Changing an antibody's interface with a YlxR family protein

The surface this antibody Fv covers belongs to a YlxR family protein from Thermodesulfobacteriota. It combines a hydrophobic stretch of strand, loops with exposed charges, and a helical face mixing greasy and charged side chains. All structures and binding changes here are computed, and none has been confirmed by measurement.

Target sequence: MRNPARSSREKQMVRTCVGCGGKFTKSELIRYVWCDSGPVPDPAQRALGRGAYCCKQKKCSDRFLKKRKIWRRVFRLSSDL

Starting antibody: VH: EVQLVESGGGLIQPGGSLRLSCAASGLTFSRTYMHWVRQAPGKGLEWVSVLTTAGDTTYADSVKGRFTISRNNSKNTLYLQMNSLRAEDTAIYYCARFFIFSLDSWGQGTLVTVSS VL: DIQMTQSPSSVSASVGDRVTITCRASQGVSSFLAWYQQKPGKAPQLLIYAADDLHSGVPPRFSGSGSGTDFTLTITSLQPEDFASYYCQQGDWDLPFTFGGGTKVEIK

The two are predicted to dock like this:
Amino acid sequence: MRNPARSSREKQMVRTCVGCGGKFTKSELIRYVWCDSGPVPDPAQRALGRGAYCCKQKKCSDRFLKKRKIWRRVFRLSSDL
Amino acid sequence: EVQLVESGGGLIQPGGSLRLSCAASGLTFSRTYMHWVRQAPGKGLEWVSVLTTAGDTTYADSVKGRFTISRNNSKNTLYLQMNSLRAEDTAIYYCARFFIFSLDSWGQGTLVTVSS
Amino acid sequence: DIQMTQSPSSVSASVGDRVTITCRASQGVSSFLAWYQQKPGKAPQLLIYAADDLHSGVPPRFSGSGSGTDFTLTITSLQPEDFASYYCQQGDWDLPFTFGGGTKVEIK
């Protein structure tokens, strides 16, 4: 017997948006990973490395993708490299 | 100082195959999303394909099933295998690097001419 | 399937003129819009990404604006090196890109 709407499965798919701080399911968010010179989208959610999640709204994506200081904190680019 | 250099273009008959190469330097190639974009003579730009660092690929409908994007990270080289070529595939082919939903570095292109 | 309609297809202008190019998406989308310059026989070069951010080395006479479906590129004082073709491009997190049809800026 399958129960795909179980609350524990939904809780495992929740992440915090780095743009607004809200909590959303992974399907409501875009995963980003660090690439050579900036974040890149990972729509298949398979890319290696630390992931950051951001909701699809322009306000959130602009905040995250246009502010380089946020990138250093979110991806821990200094000591973890 | 990113440099992208395409090669492998030429004259080919319809139904033929070509493999394009894009040699990259001045970047960390294995951590870069790469695109192919083409431009028919006298026409605008047409997106062709993207390859992610995880190996995911996506293609324009016009080339899906006929073209394959790939890379060799040890050689810093991107490829486009083009099969079943048609006259409408005639274009200059550019490779380009992804940056924030744009293409911030482009090669100079290689010309592919498909005609009898 | 998003289509990008760019206008005008060409414009004749003089050095010093203000030039505005528009790009319209077929659907209201929250997407990152880029603008490219292409000179004859050359590859395109990125001017603006994320609708309004200047790419490194691009002169400040270039600016981008817009959101939703309507975007503009503005050159506030046209210079001789600005006579070229210009393209908009929409992209989004699922990775395919769409280019506009282009605008040729010609000397009057």

Residues are numbered sequentially along each chain. Each step mutates the parent, meaning the best design so far.

Step 1. Does light Trp93Asp, in CDR-L3, undermine what the parent does well? Result: yes, it is predicted to undermine it severely. Tryptophan lies against target Ile30 and Lys56, whereas the aspartate variant yields no reliable model of the complex. A small, charged group is probably a poor substitute for a broad ring beside hydrophobic Ile30.

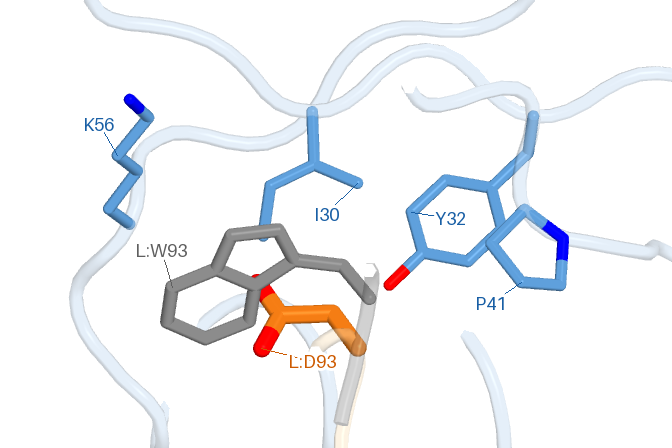
Light Trp93Asp near target Ile30, Tyr32, Pro41 and Lys56, with the old side chain gray, the new one orange and target residues blue. Here and below, any dashes link polar atoms that lie close in one sampled model; only those that persist from model to model count as bonds in the text.

Step 2. How should we categorise heavy Phe101Ile in CDR-H3 together with light Ser30Asn in CDR-L1? Result: affinity-reducing, by prediction. Phenylalanine rests against target Tyr32, Pro41 and Leu65, while isoleucine only grazes Leu65. Light Asn30 loses serine's hydrogen bond to the target Lys56 backbone. Either loss could matter, and the pair does not separate them.

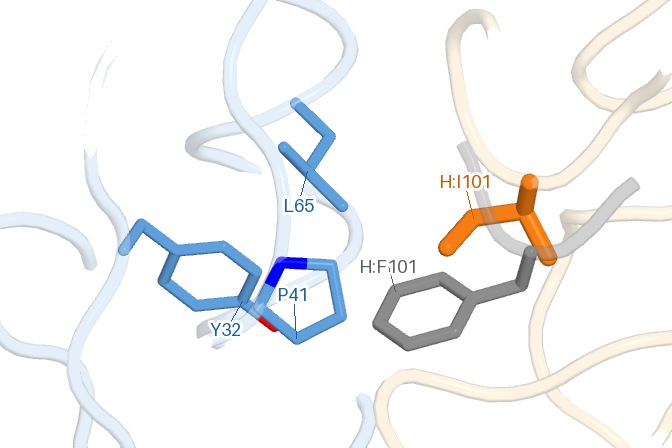
Heavy Phe101Ile with target Tyr32, Pro41 and Leu65.

Step 3. Do heavy Phe99Tyr and Ile100Met, both in CDR-H3, reduce affinity? Result: no, they raise the predicted affinity. The partners stay the same: target Ser37 for heavy 99, and target Pro39, Leu65 and Trp71 for heavy 100. Flexible methionine may fit that hydrophobic patch better than branched isoleucine, but neither mutation can take the credit alone. Both are carried forward.

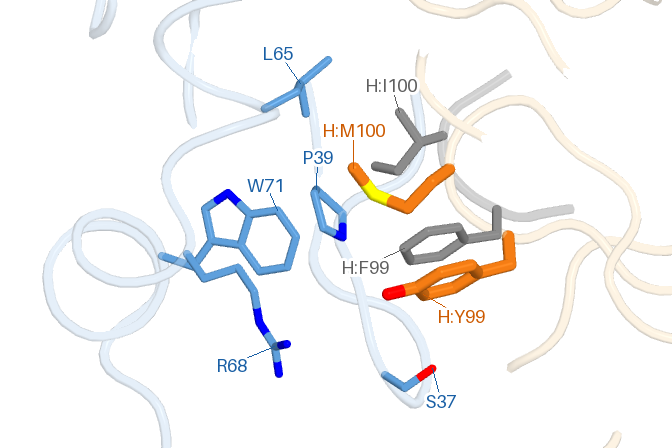
Heavy Ile100Met and Phe99Tyr with target Ser37, Pro39, Leu65, Arg68 and Trp71.

Step 4. Does light Trp93Arg weaken the parent's hold? Result: yes, the model says it does. Arginine still reaches target Ile30, meets Lys58 and hydrogen-bonds to the Lys56 backbone, but both it and light Leu95 lose touch with target Pro43. With aspartate also faring badly, the site appears to prefer a large, uncharged ring.

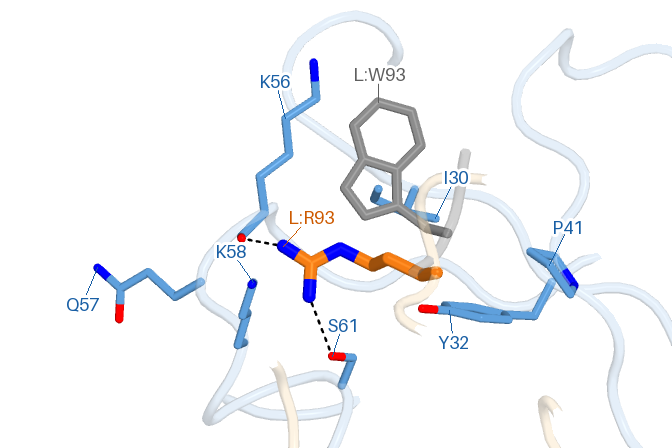
Light Trp93Arg with nearby target residues including Ile30, Lys56 and Lys58.

Step 5. Does heavy Phe101Tyr enhance affinity, reduce it or leave it alone? Result: it is computed to be affinity-neutral. The ring stays against target Pro41 and Leu65, and adds packing and a hydrogen bond with target Tyr32. The hydroxyl may gain about as much as it gives up in leaving water. The parent keeps phenylalanine.

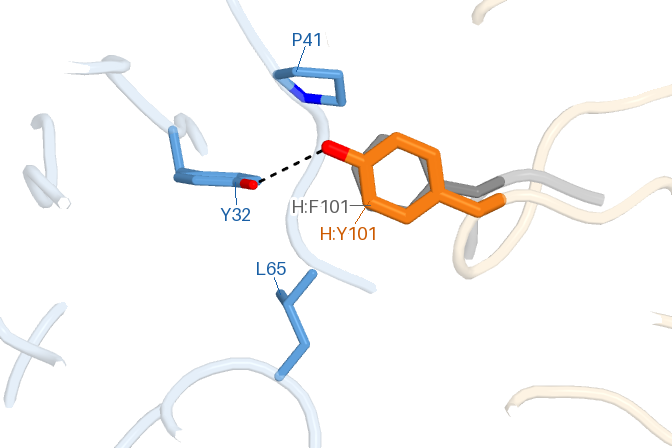
Heavy Phe101Tyr with target Tyr32, Pro41 and Leu65.

Step 6. Does light Gly28Ala, in CDR-L1, lower affinity? Result: no, predicted affinity stays about the same. Both residues merely brush target Lys58, so an extra methyl group probably has little to act on. Glycine stays.

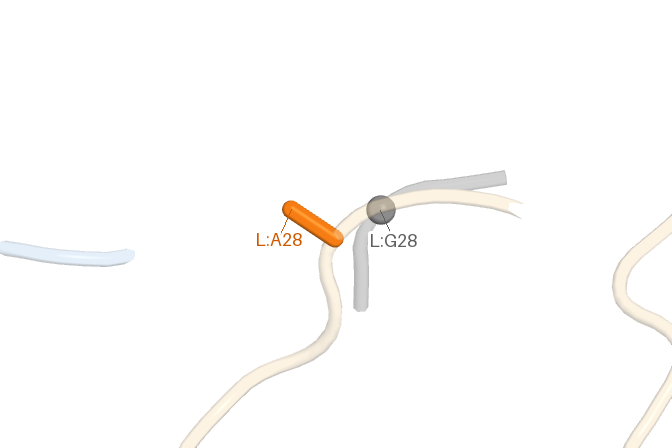
Light Gly28Ala, with no target residue close enough to be drawn.

Step 7. Does heavy Thr32Arg, in CDR-H1, undermine the parent? Result: no, it is predicted to build on it. Threonine hardly reaches target Asp36. Arginine lies against it, forms a salt bridge with it and hydrogen-bonds to target Ser37. These contacts may help, though they do not show that a positive charge is required. This variant becomes the parent.

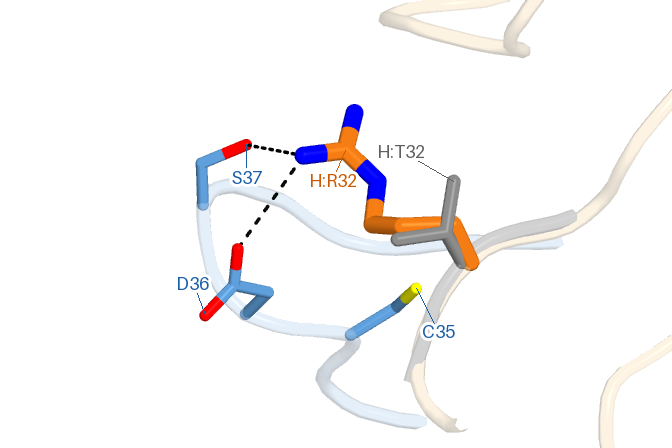
Heavy Thr32Arg with target Cys35, Asp36 and Ser37.

Step 8. Where do heavy Phe98Ile in CDR-H3 and light Ser30Tyr fall as a pair? Result: strongly affinity-reducing, in the prediction. In the parent, heavy Phe98 covers target Val40 and Pro41, and light Ser30 skims target Lys58 and Asp62. The variant cannot be placed on the target with confidence. Losing the ring, crowding the edge with tyrosine, or both could be responsible.

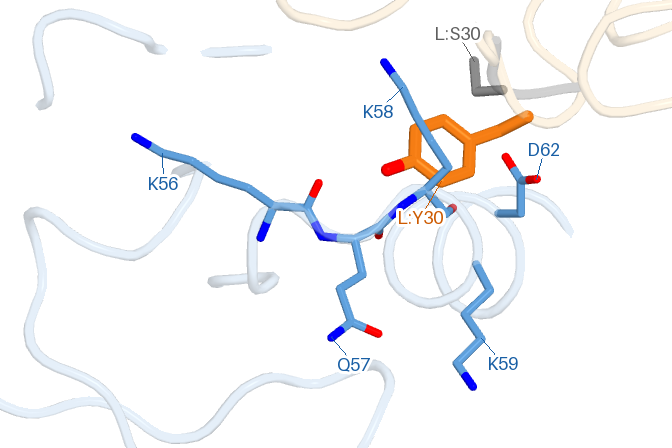
Light Ser30Tyr laid onto the parent's pose, near target Lys56, Gln57, Lys58, Lys59 and Asp62.

Step 9. Does heavy Arg31Leu, in CDR-H1, cost affinity? Result: no, computed affinity is essentially unchanged. In this parent arginine makes only glancing contact with target Cys35 and Asp36, and so does leucine, which suggests the charge contributes little. Arginine is retained.

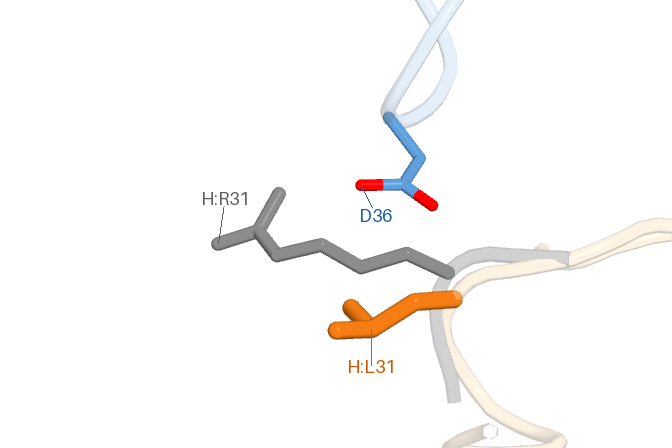
Heavy Arg31Leu with target Asp36.

Step 10. Does heavy Tyr99Leu set the parent back? Result: no, it keeps pace in the model. Leucine sits against target Ser37 as tyrosine does, so neither the ring nor its hydroxyl seems essential. The parent keeps tyrosine.

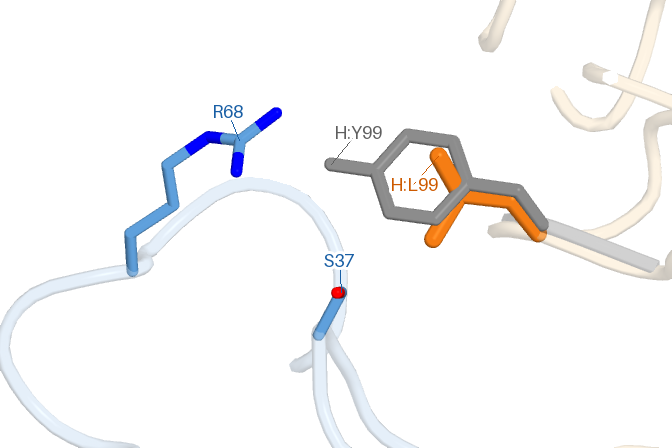
Heavy Tyr99Leu with target Ser37 and Arg68.

Step 11. Which category fits light Ser31Ala, in CDR-L1? Result: affinity-neutral, as predicted. Serine hydrogen-bonds to target Asp62 through both backbone and side chain. Alanine keeps the backbone bond and replaces the other with simple packing, apparently an even trade. Serine stays.

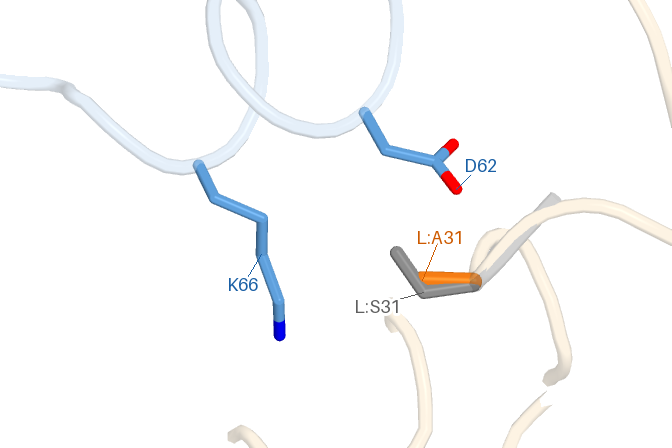
Light Ser31Ala with target Asp62 and Lys66.

Step 12. Does heavy Arg32Ser reduce affinity? Result: no, it leaves predicted affinity about as it is. Serine gives up the salt bridge to target Asp36 and the hydrogen bond to Ser37. However, heavy Thr28, Arg31 and Arg97 now bond to Asp36, which may compensate. Arginine is kept but looks dispensable, and the contacts do not explain why serine matches it when threonine did not.

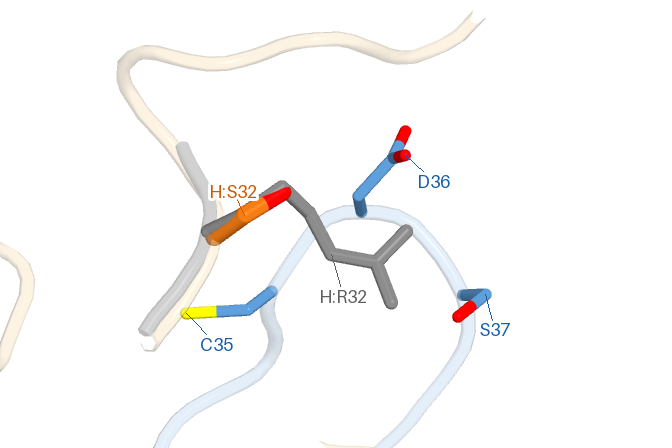
Heavy Arg32Ser with target Cys35, Asp36 and Ser37.

Step 13. Does heavy Ala54Val, in CDR-H2, undermine the parent? Result: no, it is expected to hold level. Both residues touch target Ala47 and hydrogen-bond through their backbone to target Arg46. Valine also leans on Arg46, to no evident benefit, so alanine remains.

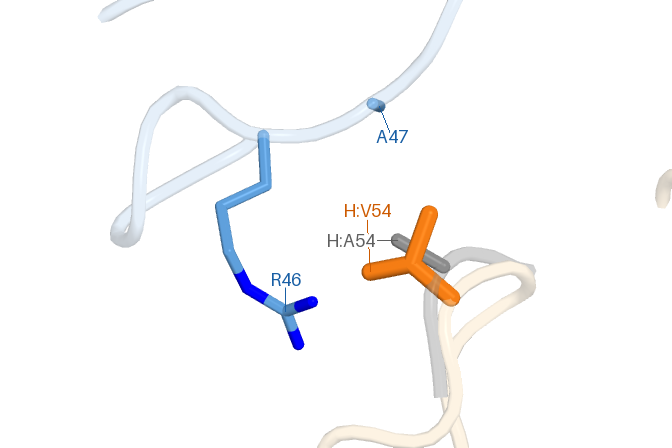
Heavy Ala54Val with target Arg46 and Ala47.

Step 14. How would you categorise heavy Asp56Ser in CDR-H2 combined with light Phe32Tyr in CDR-L1? Result: affinity-reducing, as computed. Heavy Ser56 escapes the like charge of target Asp42 but loses the salt bridge to Arg46, and only grazes Ala44. Light Tyr32 stays against target Ser61 and Leu65 and adds hydrogen bonds to target Tyr32 and Ser61. The lost bridge or an awkwardly buried hydroxyl could explain the decline.

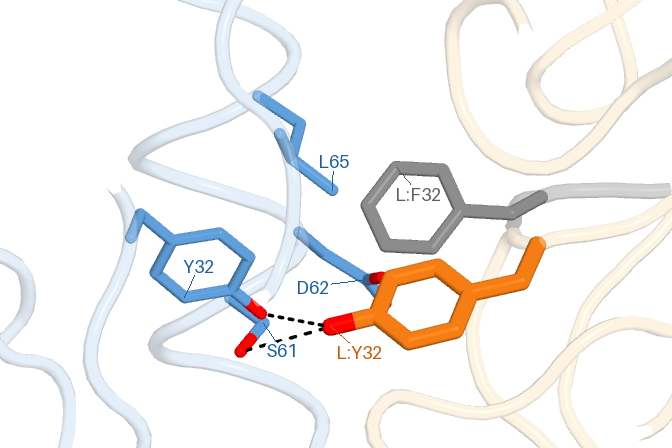
Light Phe32Tyr with target Tyr32, Ser61, Asp62 and Leu65.

Step 15. Do heavy Arg32Lys and light Val29Ala, in CDR-L1, lower affinity? Result: no, the prediction hardly moves. Lysine preserves the packing and salt bridge with target Asp36, though not the hydrogen bond to Ser37. Light 29 is at the fringe of target Lys58 either way. The pair seems tolerated, and neither mutation is kept.

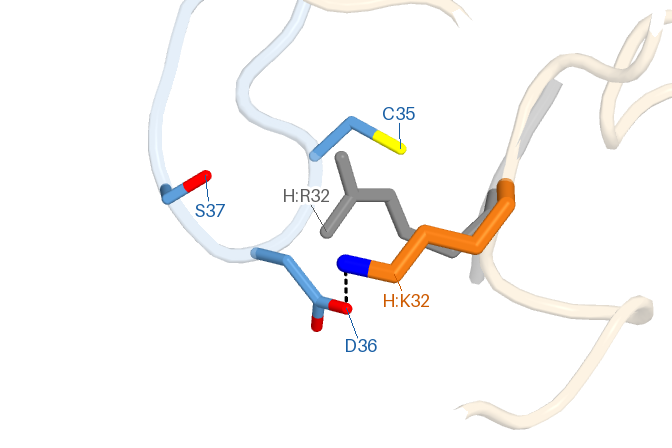
Heavy Arg32Lys with target Cys35, Asp36 and Ser37.

Step 16. Does light Phe32Met undermine what the parent does well? Result: no, it improves on it in the prediction. Phenylalanine contacts target Ser61 and Leu65, whereas methionine lies along Leu65 and Lys66. Light Trp93 also regains target Pro43. A flexible hydrophobic chain may follow this helix better than a rigid ring. The mutation is carried forward.

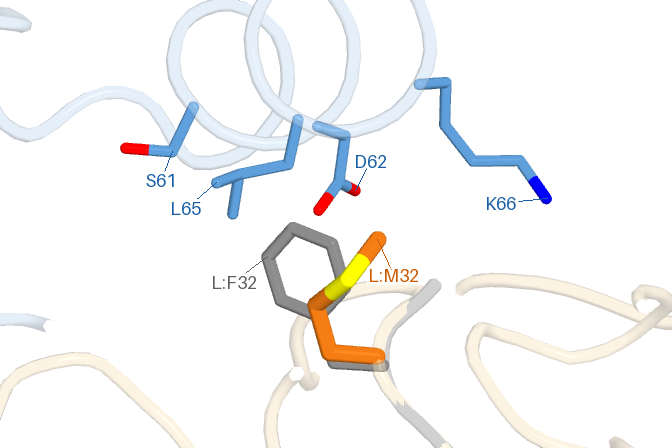
Light Phe32Met with target Ser61, Asp62, Leu65 and Lys66.

Step 17. Which category does light Asp53Gly, in CDR-L2, belong to? Result: predicted affinity-neutral. Aspartate forms salt bridges with target Lys66 and Arg68, while glycine makes no lasting contact. Exposed charge pairs often yield little because water competes for them, which may be the case here. Aspartate stays.

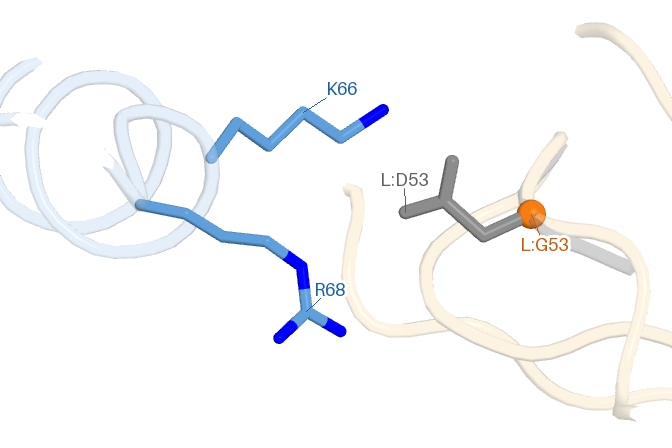
Light Asp53Gly with target Lys66 and Arg68.

The best design overall comes from step 16 and carries heavy Thr32Arg, Phe99Tyr and Ile100Met with light Phe32Met. Its complex is modelled with confidence, and its predicted binding is far better than that of the starting antibody.

Final antibody: VH: EVQLVESGGGLIQPGGSLRLSCAASGLTFSRRYMHWVRQAPGKGLEWVSVLTTAGDTTYADSVKGRFTISRNNSKNTLYLQMNSLRAEDTAIYYCARFYMFSLDSWGQGTLVTVSS VL: DIQMTQSPSSVSASVGDRVTITCRASQGVSSMLAWYQQKPGKAPQLLIYAADDLHSGVPPRFSGSGSGTDFTLTITSLQPEDFASYYCQQGDWDLPFTFGGGTKVEIK

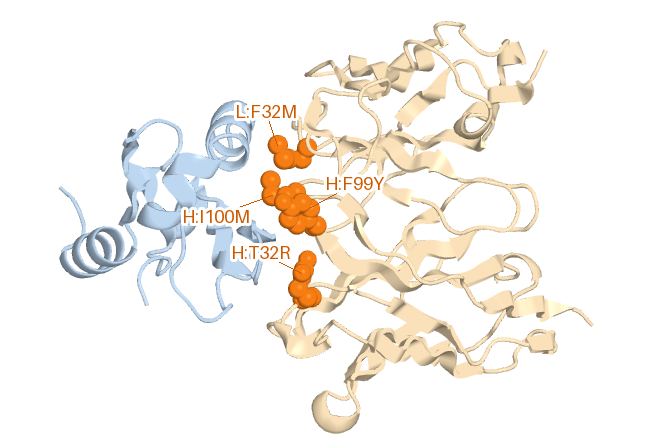
The whole final complex, with the target pale blue, the antibody pale orange and side chains that differ from the start as orange spheres.

What does this target want from a binder? The predictions favor hydrophobic cover at the centre. Heavy Tyr33, Phe98 and Phe101 set rings around target Pro41, and light Trp93 covers target Ile30 and Pro43. Methionine suits light 32, against target Leu65 and Lys66. It is also present at heavy 100, against target Pro39, Leu65 and Trp71, though its benefit there is never isolated.

Around this core, the favored design pairs heavy Asp56 with target Arg46, light Asp52 with target Lys66, and light Asp92 with target Lys58. Such pairs need not all matter, since light Asp53 is dispensable in the model. Heavy 32, beside target Asp36, does better with arginine than threonine but also accepts serine. Heavy 31, 54 and 99 and light 28 and 31 tolerate the substitutions tried.

The predictions argue most clearly against replacing light Trp93 with a charged residue. They also counsel caution over isoleucine at heavy 98 or 101, larger residues at light 30, removal of heavy Asp56 and tyrosine at light 32, although each of those is seen only alongside another mutation.